Client: My target is the Pedobacter UPF0225 protein D7004_06760: MNISNCPCGSGLQYENCCQPYHLKVADAPTAEALMRSRYSAFVVADGDYLYETTHPNKRKGNSKDAYLQSAKNTKWLKLEIISAGYDIVEFKAFYLNKKFQTDVLHEKSNFKLIDEKWYYVDGQFY

The starting design is a 63-residue minibinder: QEDYDIDAIFDLAEKYARITSDIDEAADLVLEEAGLIEGDSPEDRRIYETTREAIEIYLERIQ

Predicted structure:
């Protein structure tokens, strides 16, 4: 997929928003930036990024390929950030379900800063 | 109603978005090839609008 506008909905181009994090030339500087970049990774099917930005203790033995297949399994439409704190981000991510209906993942996600890198930990779902 | 092949529908949306920038024309082509719309029921209108939304999102991402 040849991405120009960043899928995370920031209004920036991909190369100036999430792509530097996916290319590993910079780390996401905040929990919100990490959350946006993980959403974009689901859209572009970057399983390595999803694996590496998941807290090691929360990977549950899943391989990088398992994250890749998870990303390919859902067609994400849009991301809405409801609130962003230091280490908690609440969002709605819209997708097409198997009945061809727009559906929503509403999550309040917890993040942790370890050795100057942000990781996704877990979340509460609504 | 049986589950839809969402991956196939998105592949068709990508195909026709490269052929035309007219979202309604692209949606018509997607649904015709997928064999999904033959009427004007509320379900047919919903499927059409959702297909338009998918095409619109894809075009936004590649622009």
């Amino acid at each position: 997929m040849n991405i120009s506008n960043c899928p995370c909905g920031s209004g920036l181009q991909y190369e100036n928003c999430c792509q530097p994090y996916h290319l590993k030339v910079a780390d996401a500087p905040t929990a919100e930036a990490l959350m946006r970049s993980r959403y974009s990774a689901f859209v572009v099917a970057d399983g390595d990024y999803l694996y590496e930005t998941t807290h090691p203790n929360k990977r549950k033995g899943n391989s990088k390929d398992a994250y890749l297949q998870s990303a390919k399994n859902t067609k994400w439409l849009k991301l809405e950030i409801i609130s962003a704190g230091y280490d908690i981000v609440e969002f709605k991510a819209f997708y097409l379900n198997k009945k061809f209906q727009t559906d929503v993942l509403h999550e309040k996600s917890n993040f942790k800063l370890i050795d100057e890198k942000w990781y996704y930990v877990d979340g509460q779902f609504y | 109603q049986e589950d839809y092949d969402i991956d196939a529908i998105f592949d068709l949306a990508e195909k026709y978005a490269r052929i035309t920038s007219d979202i309604d024309e692209a949606a018509d082509l997607v649904l015709e090839e997928a064999g999904l719309i033959e009427g004007d029921s509320p379900e047919d209108r919903r499927i059409y609008e959702t297909t338009r939304e998918a095409i619109e999102i894809y075009l936004e991402r590649i622009q």

How does it sit?

Consultant: The structures and outcomes here are all computed, so every statement about binding is a prediction, not a measurement. The binder's opening loop and helix 1 lie against target Lys75 and the stretch from Leu96 to Phe100. Helix 3 runs from that stretch past target Leu77, and its far end hydrogen-bonds with target Ser4 and Asn5.

Client: The first candidate is Ala54Val in helix 3, where the alanine grazes target Leu96. How does it rank?

Consultant: It is a better predicted binder and becomes the parent sequence. Valine lightly touches target Leu77 as well as Leu96, although binder Arg61 loses contact with target Val43. The larger side chain probably fills space beside the leucines.

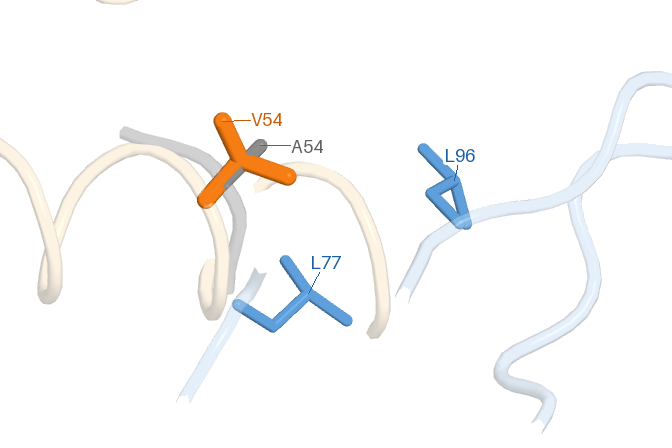
Ala54Val near target Leu77 and Leu96, with the old side chain gray, the new one orange and target residues blue. Here and below, any dashes link polar atoms that lie close in one sampled model; the text counts only contacts that most of the models share.

Client: What about Glu2Pro with Ala13Ile? Glu2, in the opening loop, brushes target Lys99, while Ala13 in helix 1 has no steady target contact.

Consultant: Predicted affinity increases greatly, and both mutations join the parent sequence. Pro2 brushes target Lys98 and Lys99, and Ile13 stays off the interface. Binder Val54 and Arg61 engage target Leu77 more closely, though some other contacts lapse. Proline may stiffen the loop, or isoleucine may improve internal packing, but their effects cannot be separated.

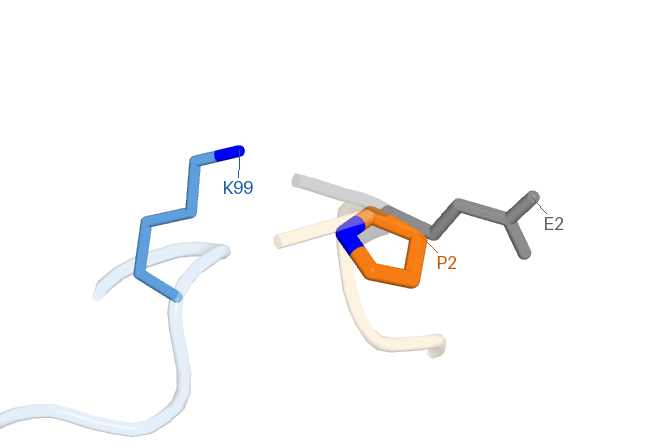
Glu2Pro beside target Lys99.

Client: And Phe10Ala with Ile47Val? Phe10 in helix 1 rests against target Lys75 and Leu96, and Ile47 in helix 3 against target Phe100.

Consultant: The pair is predicted to be tolerated, without gain, so the parent sequence stays. Ala10 keeps only target Lys75, and Val47 still meets Phe100. Binder Val54 now leans on target Leu96, possibly compensating for the missing ring.

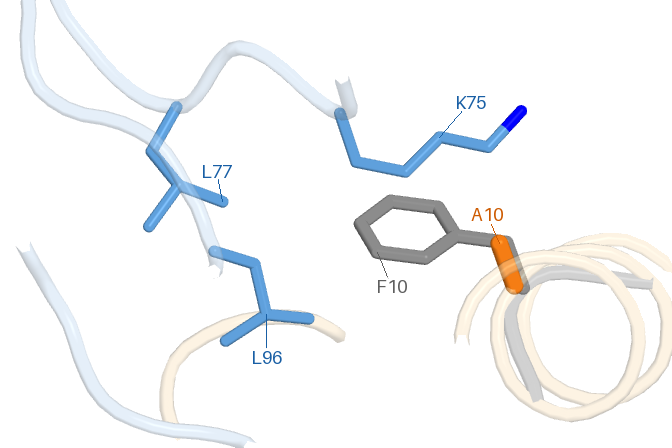
Phe10Ala with target Lys75, Leu77 and Leu96.

Client: Tyr4, in the opening loop, forms a backbone hydrogen bond with target Lys98 and lies against Lys99 and Phe100. What does Tyr4Trp do?

Consultant: It is expected to hurt. Tryptophan keeps those contacts, but binder Arg46 loses its hydrogen bond to target Lys99, and binder Val54 its packing with target Leu77. The bigger ring may nudge the binder out of position.

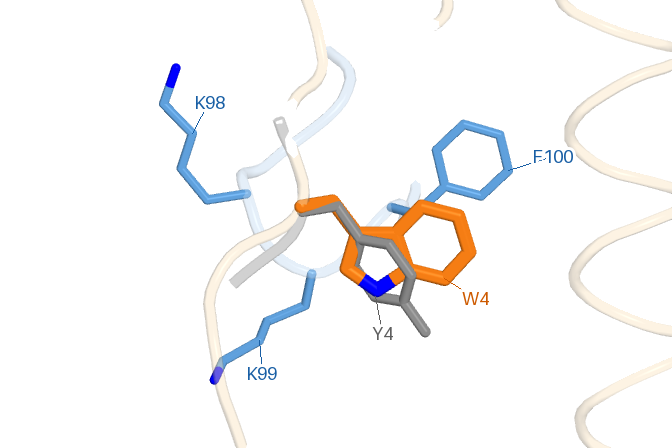
Tyr4Trp with target Lys98, Lys99 and Phe100.

Client: In the same loop, how about Pro2Tyr with Asp3Pro? Pro2 skims target Lys98 and Lys99, while Asp3 contacts the former and makes a salt bridge with the latter.

Consultant: This candidate is a poorer predicted binder. Both new residues merely graze target Lys98, the salt bridge disappears, and binder Gln1 loses its backbone hydrogen bond to target Lys99. Removing a negative charge beside these lysines is a plausible cost, though either mutation could be responsible.

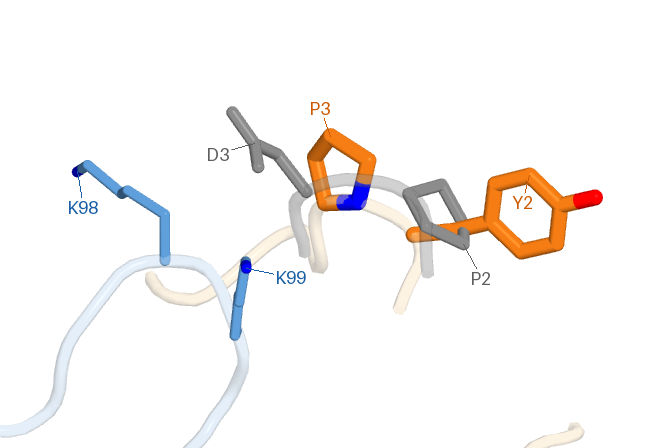
Asp3Pro and Pro2Tyr near target Lys98 and Lys99.

Client: Glu60, late in helix 3, hydrogen-bonds through its backbone to target Asn5. What happens with Glu60Leu?

Consultant: Predicted affinity is essentially unchanged, and the parent sequence stands. Leucine makes the same bond, presumably because a backbone contact asks little of the side chain.

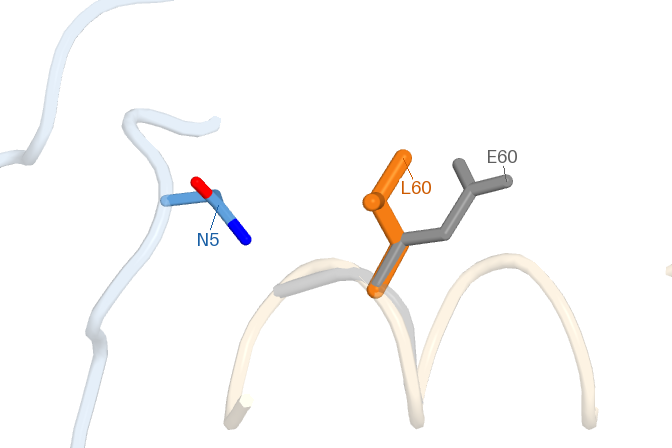
Glu60Leu beside target Asn5.

Client: Next is Asp3Met with Ile47Met. Asp3 engages target Lys98 and Lys99, and Ile47 touches target Phe100.

Consultant: The calculation strongly disfavors it. Met47 still reaches target Phe100, but Met3 has no steady partner, and binder Gln1 and Tyr4 lose their backbone bonds to the target lysines. The binder shifts, gaining contacts along helix 3. Loosening of the opening loop probably outweighs those gains, though neither mutation is isolated.

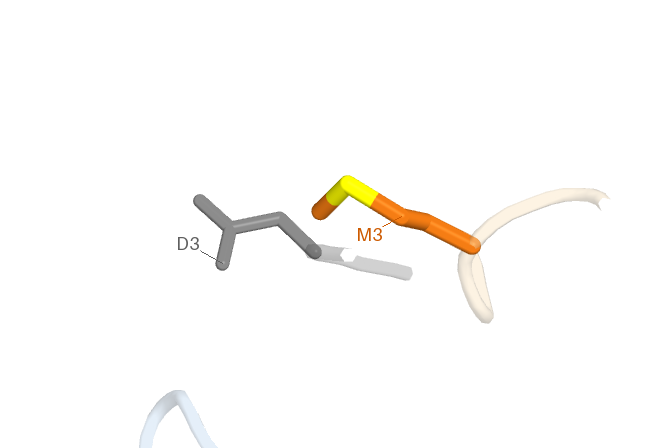
Asp3Met with the old binder laid onto the new pose, and no target residue near enough to draw.

Client: What about Ile9Val with Glu49Arg? Ile9 in helix 1 contacts target Phe100, and Glu49 in helix 3 has no stable target partner.

Consultant: The pair is predicted to be advantageous and enters the parent sequence. Val9 still contacts target Phe100, and Arg49 finds no stable partner either. The contacts do not explain the gain or show which mutation supplies it.

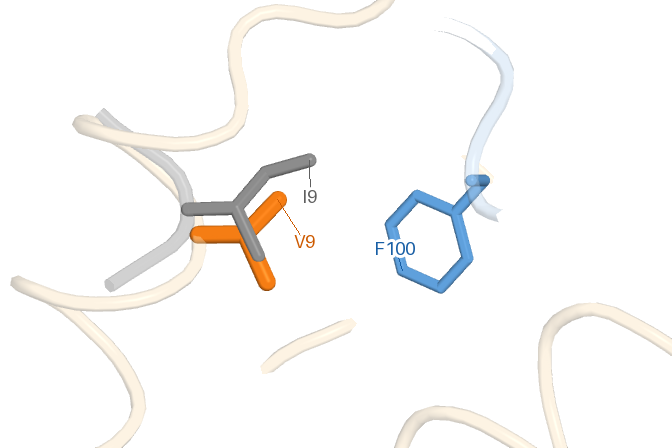
Ile9Val beside target Phe100.

Client: Leu36, in a binder loop, only just reaches target Phe100. How does Leu36His fare?

Consultant: Predicted affinity decreases sharply. His36 has no lasting target contact, although binder Thr51 now meets target Phe100. Leucine may help complete a nonpolar pocket around that ring, a role that would suit the more polar histidine poorly.

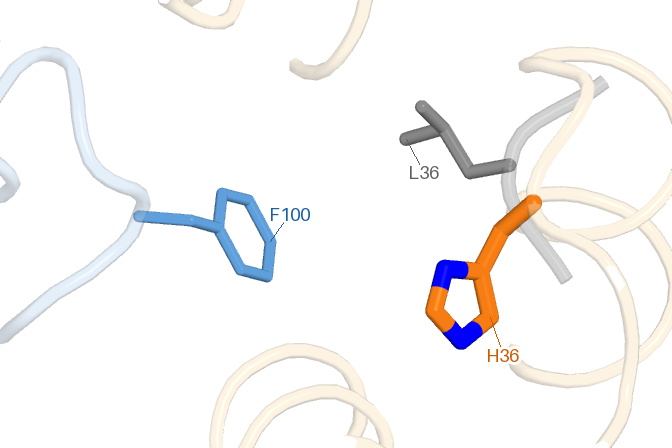
Leu36His near target Phe100.

Client: And Ile6Arg with Ile62Met? Ile6 in helix 1 nestles among target Lys75, Leu96, Asn97, Lys98 and Phe100. Ile62 in helix 3 brushes target Asn2 and Ser4.

Consultant: This is a much poorer predicted binder. Arg6 hydrogen-bonds to the backbone of target Asn73 and Leu96, but loses Asn97 and Phe100 and brings positive charge close to Lys98. Binder Asp3 also loses its salt bridge, while Met62 keeps the same light contacts. Repulsion and lost packing at position 6 seem the likelier causes, though the mutations come together.

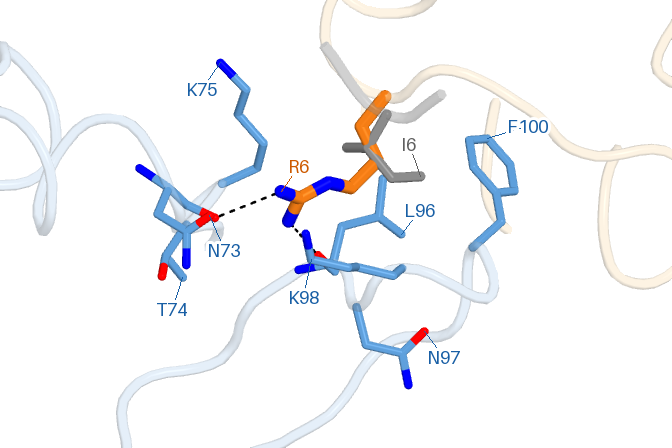
Ile6Arg among target residues including Asn73, Lys75, Leu96, Lys98 and Phe100.

Client: What of Glu60Arg with Arg61Trp? Both old residues make backbone bonds to target Asn5. Arg61 also bonds to the backbone of target Ser4, Trp76 and Leu77, and touches Val43.

Consultant: The calculation has no real preference, so the parent sequence is retained. The bonds to target Ser4 and Asn5 persist. Trp61 gives up those to target Trp76 and Leu77 but lies against Pro7 as well as Val43, so nonpolar contact may offset the loss.

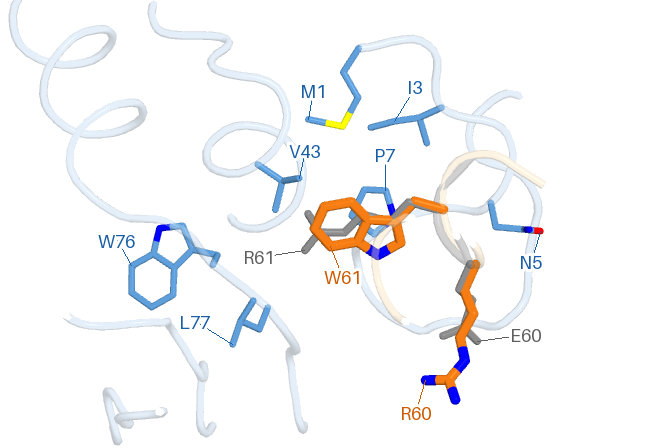
Arg61Trp and Glu60Arg with target residues including Asn5, Pro7, Val43, Trp76 and Leu77.

Client: Arg46 in helix 3 hydrogen-bonds to the backbone of target Lys99 and Phe100. What does Arg46Leu do?

Consultant: It is predicted to be very damaging. Leu46 makes no steady target contact, and binder Phe10 loses its hold on target Leu96. Arginine probably secures the target loop by donating hydrogen bonds to its carbonyls, which a leucine side chain cannot do.

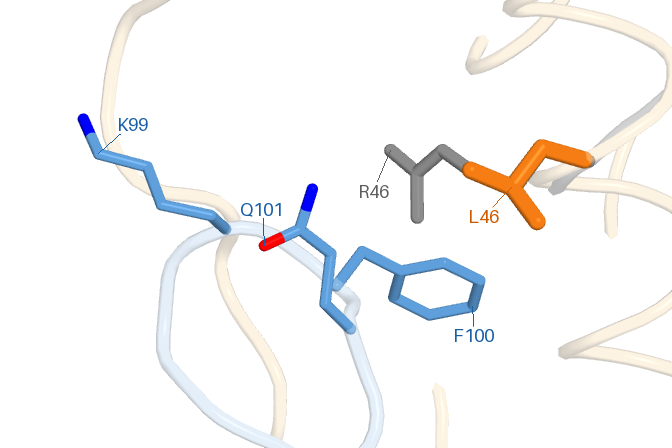
Arg46Leu with target Lys99, Phe100 and Gln101.

Client: How about Asp3Leu with Phe10Tyr? Asp3 touches target Lys98 and pairs with Lys99, while Phe10 sits against target Lys75 and Leu96.

Consultant: Predicted affinity decreases. Leu3 keeps target Lys98 but cannot form the salt bridge, and Tyr10 keeps only target Lys75. Binder Gln1 loses its backbone bond too. Since the candidate carrying Phe10Ala also loses that ring's contact with target Leu96 without penalty, the missing charge is the stronger suspect, though this remains an inference.

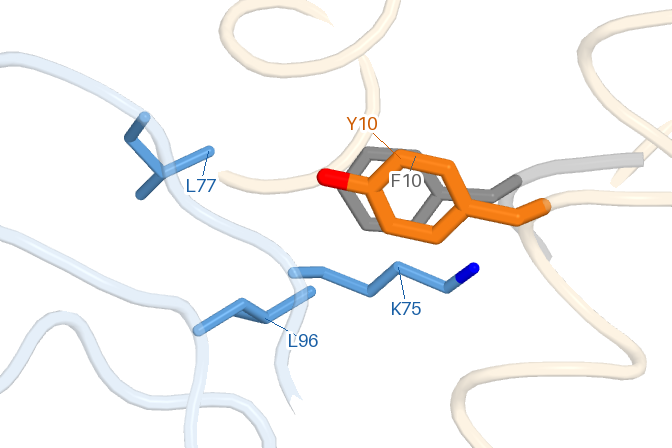
Phe10Tyr with target Lys75, Leu77 and Leu96.

Client: Consider Pro2Tyr with Thr50Phe. Pro2 now grazes just target Lys99, and Thr50 in helix 3 meets target Phe100.

Consultant: This pair is expected to hurt badly. Tyr2 skims target Lys98 and Lys99, and Phe50 spreads across target Leu96, Phe100, Gln101 and Thr102. The wider contact does not explain the decline. Crowding at position 50 or a more flexible loop without proline could contribute.

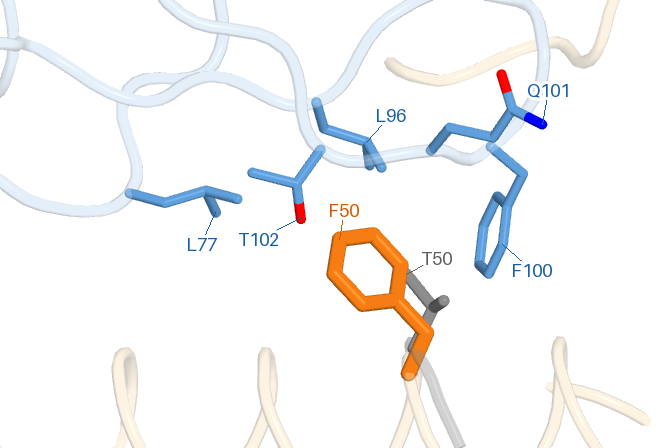
Thr50Phe with target Leu77, Leu96, Phe100, Gln101 and Thr102.

Client: Binder Val9 also rests against target Phe100. What about Val9Tyr?

Consultant: It is heavily disfavored by the calculation. Tyrosine reaches target Leu96 as well, but binder Arg46 loses its bond to target Lys99, and binder Val54 and Arg61 lose contacts with target Leu77. The site seems to accommodate valine or isoleucine, whereas a large ring may push neighboring contacts apart.

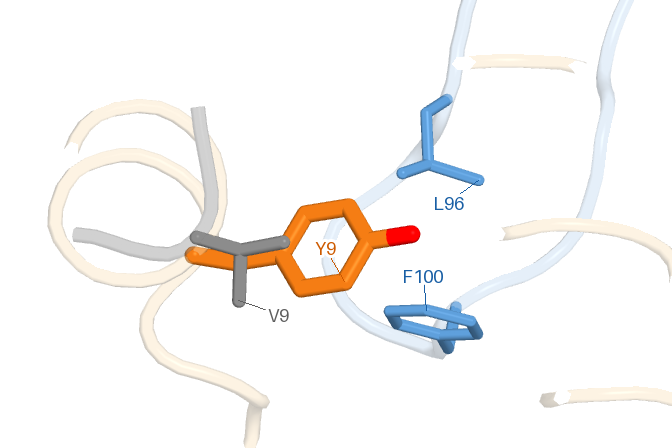
Val9Tyr with target Leu96 and Phe100.

Client: And Ile6His with Glu60Lys? Ile6 sits between target Lys75 and the Leu96 to Phe100 stretch, and Glu60 has its backbone bond to target Asn5.

Consultant: Predicted affinity decreases steeply. His6 hydrogen-bonds to the backbone of target Asn97 but loses Phe100, while Lys60 keeps its bond. Position 60 accepts other side chains, which points toward position 6. As with arginine there, a new hydrogen bond seems a poor exchange for hydrophobic fit.

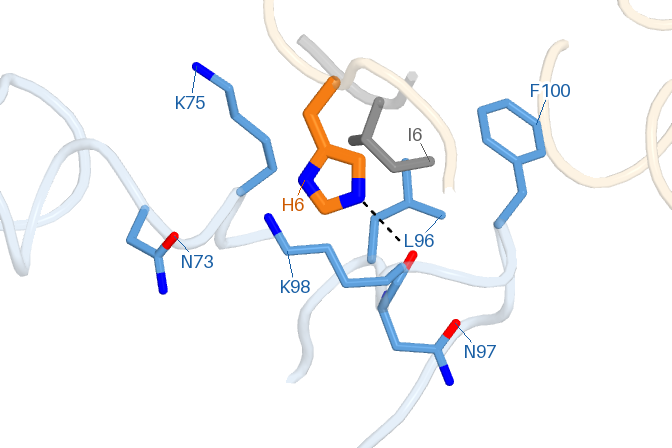
Ile6His among target Asn73, Lys75, Leu96, Asn97, Lys98 and Phe100.

Client: What happens with Tyr4Val and Arg18Lys? Tyr4 bonds to target Lys98 and covers Lys99 and Phe100. Arg18 in helix 1 lightly touches target Met1 and Asn2.

Consultant: The result is a poorer predicted binder. Val4 keeps the backbone bond and target Phe100 but loses Lys99, and Lys18 has no steady target contact. Valine may be too short where tryptophan is too bulky, although this pair alone cannot assign the loss.

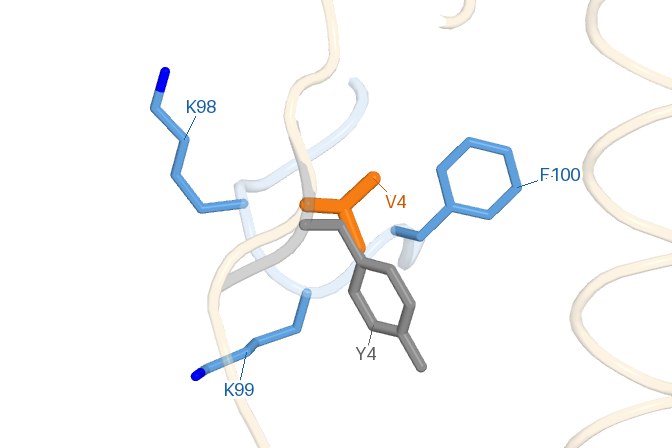
Tyr4Val with target Lys98, Lys99 and Phe100.

Client: How does Arg18Asp fare alone, given that arginine's light contact with target Met1 and Asn2?

Consultant: It is predicted to be tolerated, with no advantage, and is not carried forward. Asp18 also loses those contacts, suggesting that they matter little and that Tyr4Val accounts for the previous decline.

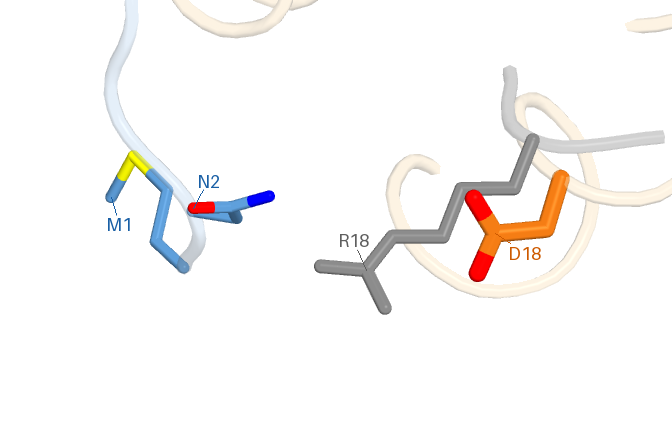
Arg18Asp near target Met1 and Asn2.

Client: Asp7 in helix 1 forms a salt bridge with target Lys75. What about Asp7Glu?

Consultant: Predicted affinity stays about level, and the parent sequence is unchanged. Glu7 lies against target Lys75 without the salt bridge. Perhaps a nearby negative charge suffices, or the bridge contributes little.

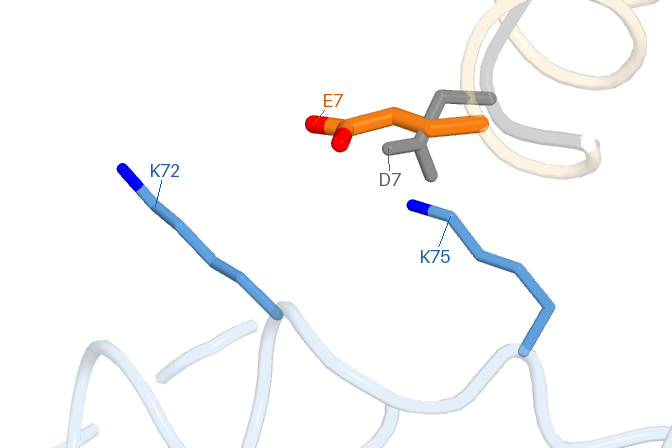
Asp7Glu with target Lys72 and Lys75.

Client: Which design ranks best overall?

Consultant: The one carrying Glu2Pro, Ile9Val, Ala13Ile, Glu49Arg and Ala54Val is a far better predicted binder than the start, and its interface is modelled with confidence.

Its sequence is: QPDYDIDAVFDLIEKYARITSDIDEAADLVLEEAGLIEGDSPEDRRIYRTTREVIEIYLERIQ

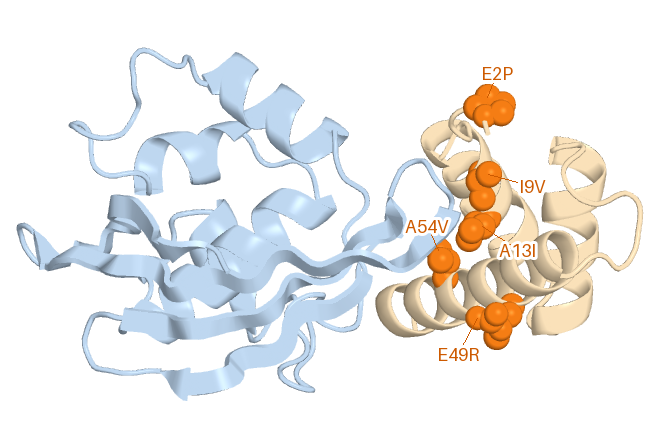
The whole final complex, with the target pale blue, the binder pale orange and side chains that differ from the start as orange spheres.

Client: So what does this target want from a binder?

Consultant: The predictions favor a snug, largely nonpolar surface around target Phe100, Leu96 and Leu77. On the binder, that means isoleucine at 6, leucine at 36, compact branched residues at 9 and 54, and probably a small one at 50. They also favor holding the target's Lys98 to Phe100 loop with binder Arg46 for backbone hydrogen bonds, Tyr4 for a ring of suitable size, and probably Asp3 for negative charge. Pro2 with Ile13, and Val9 with Arg49, are supported only as pairs.

Binder positions 7, 10, 18, 60 and 61 appear more forgiving in the variants seen. The calculation disfavors candidates with bulky rings at 9 or 50, polar or positive residues at 6, histidine at 36, or loss of Asp3 or Arg46, even when new contacts appear elsewhere.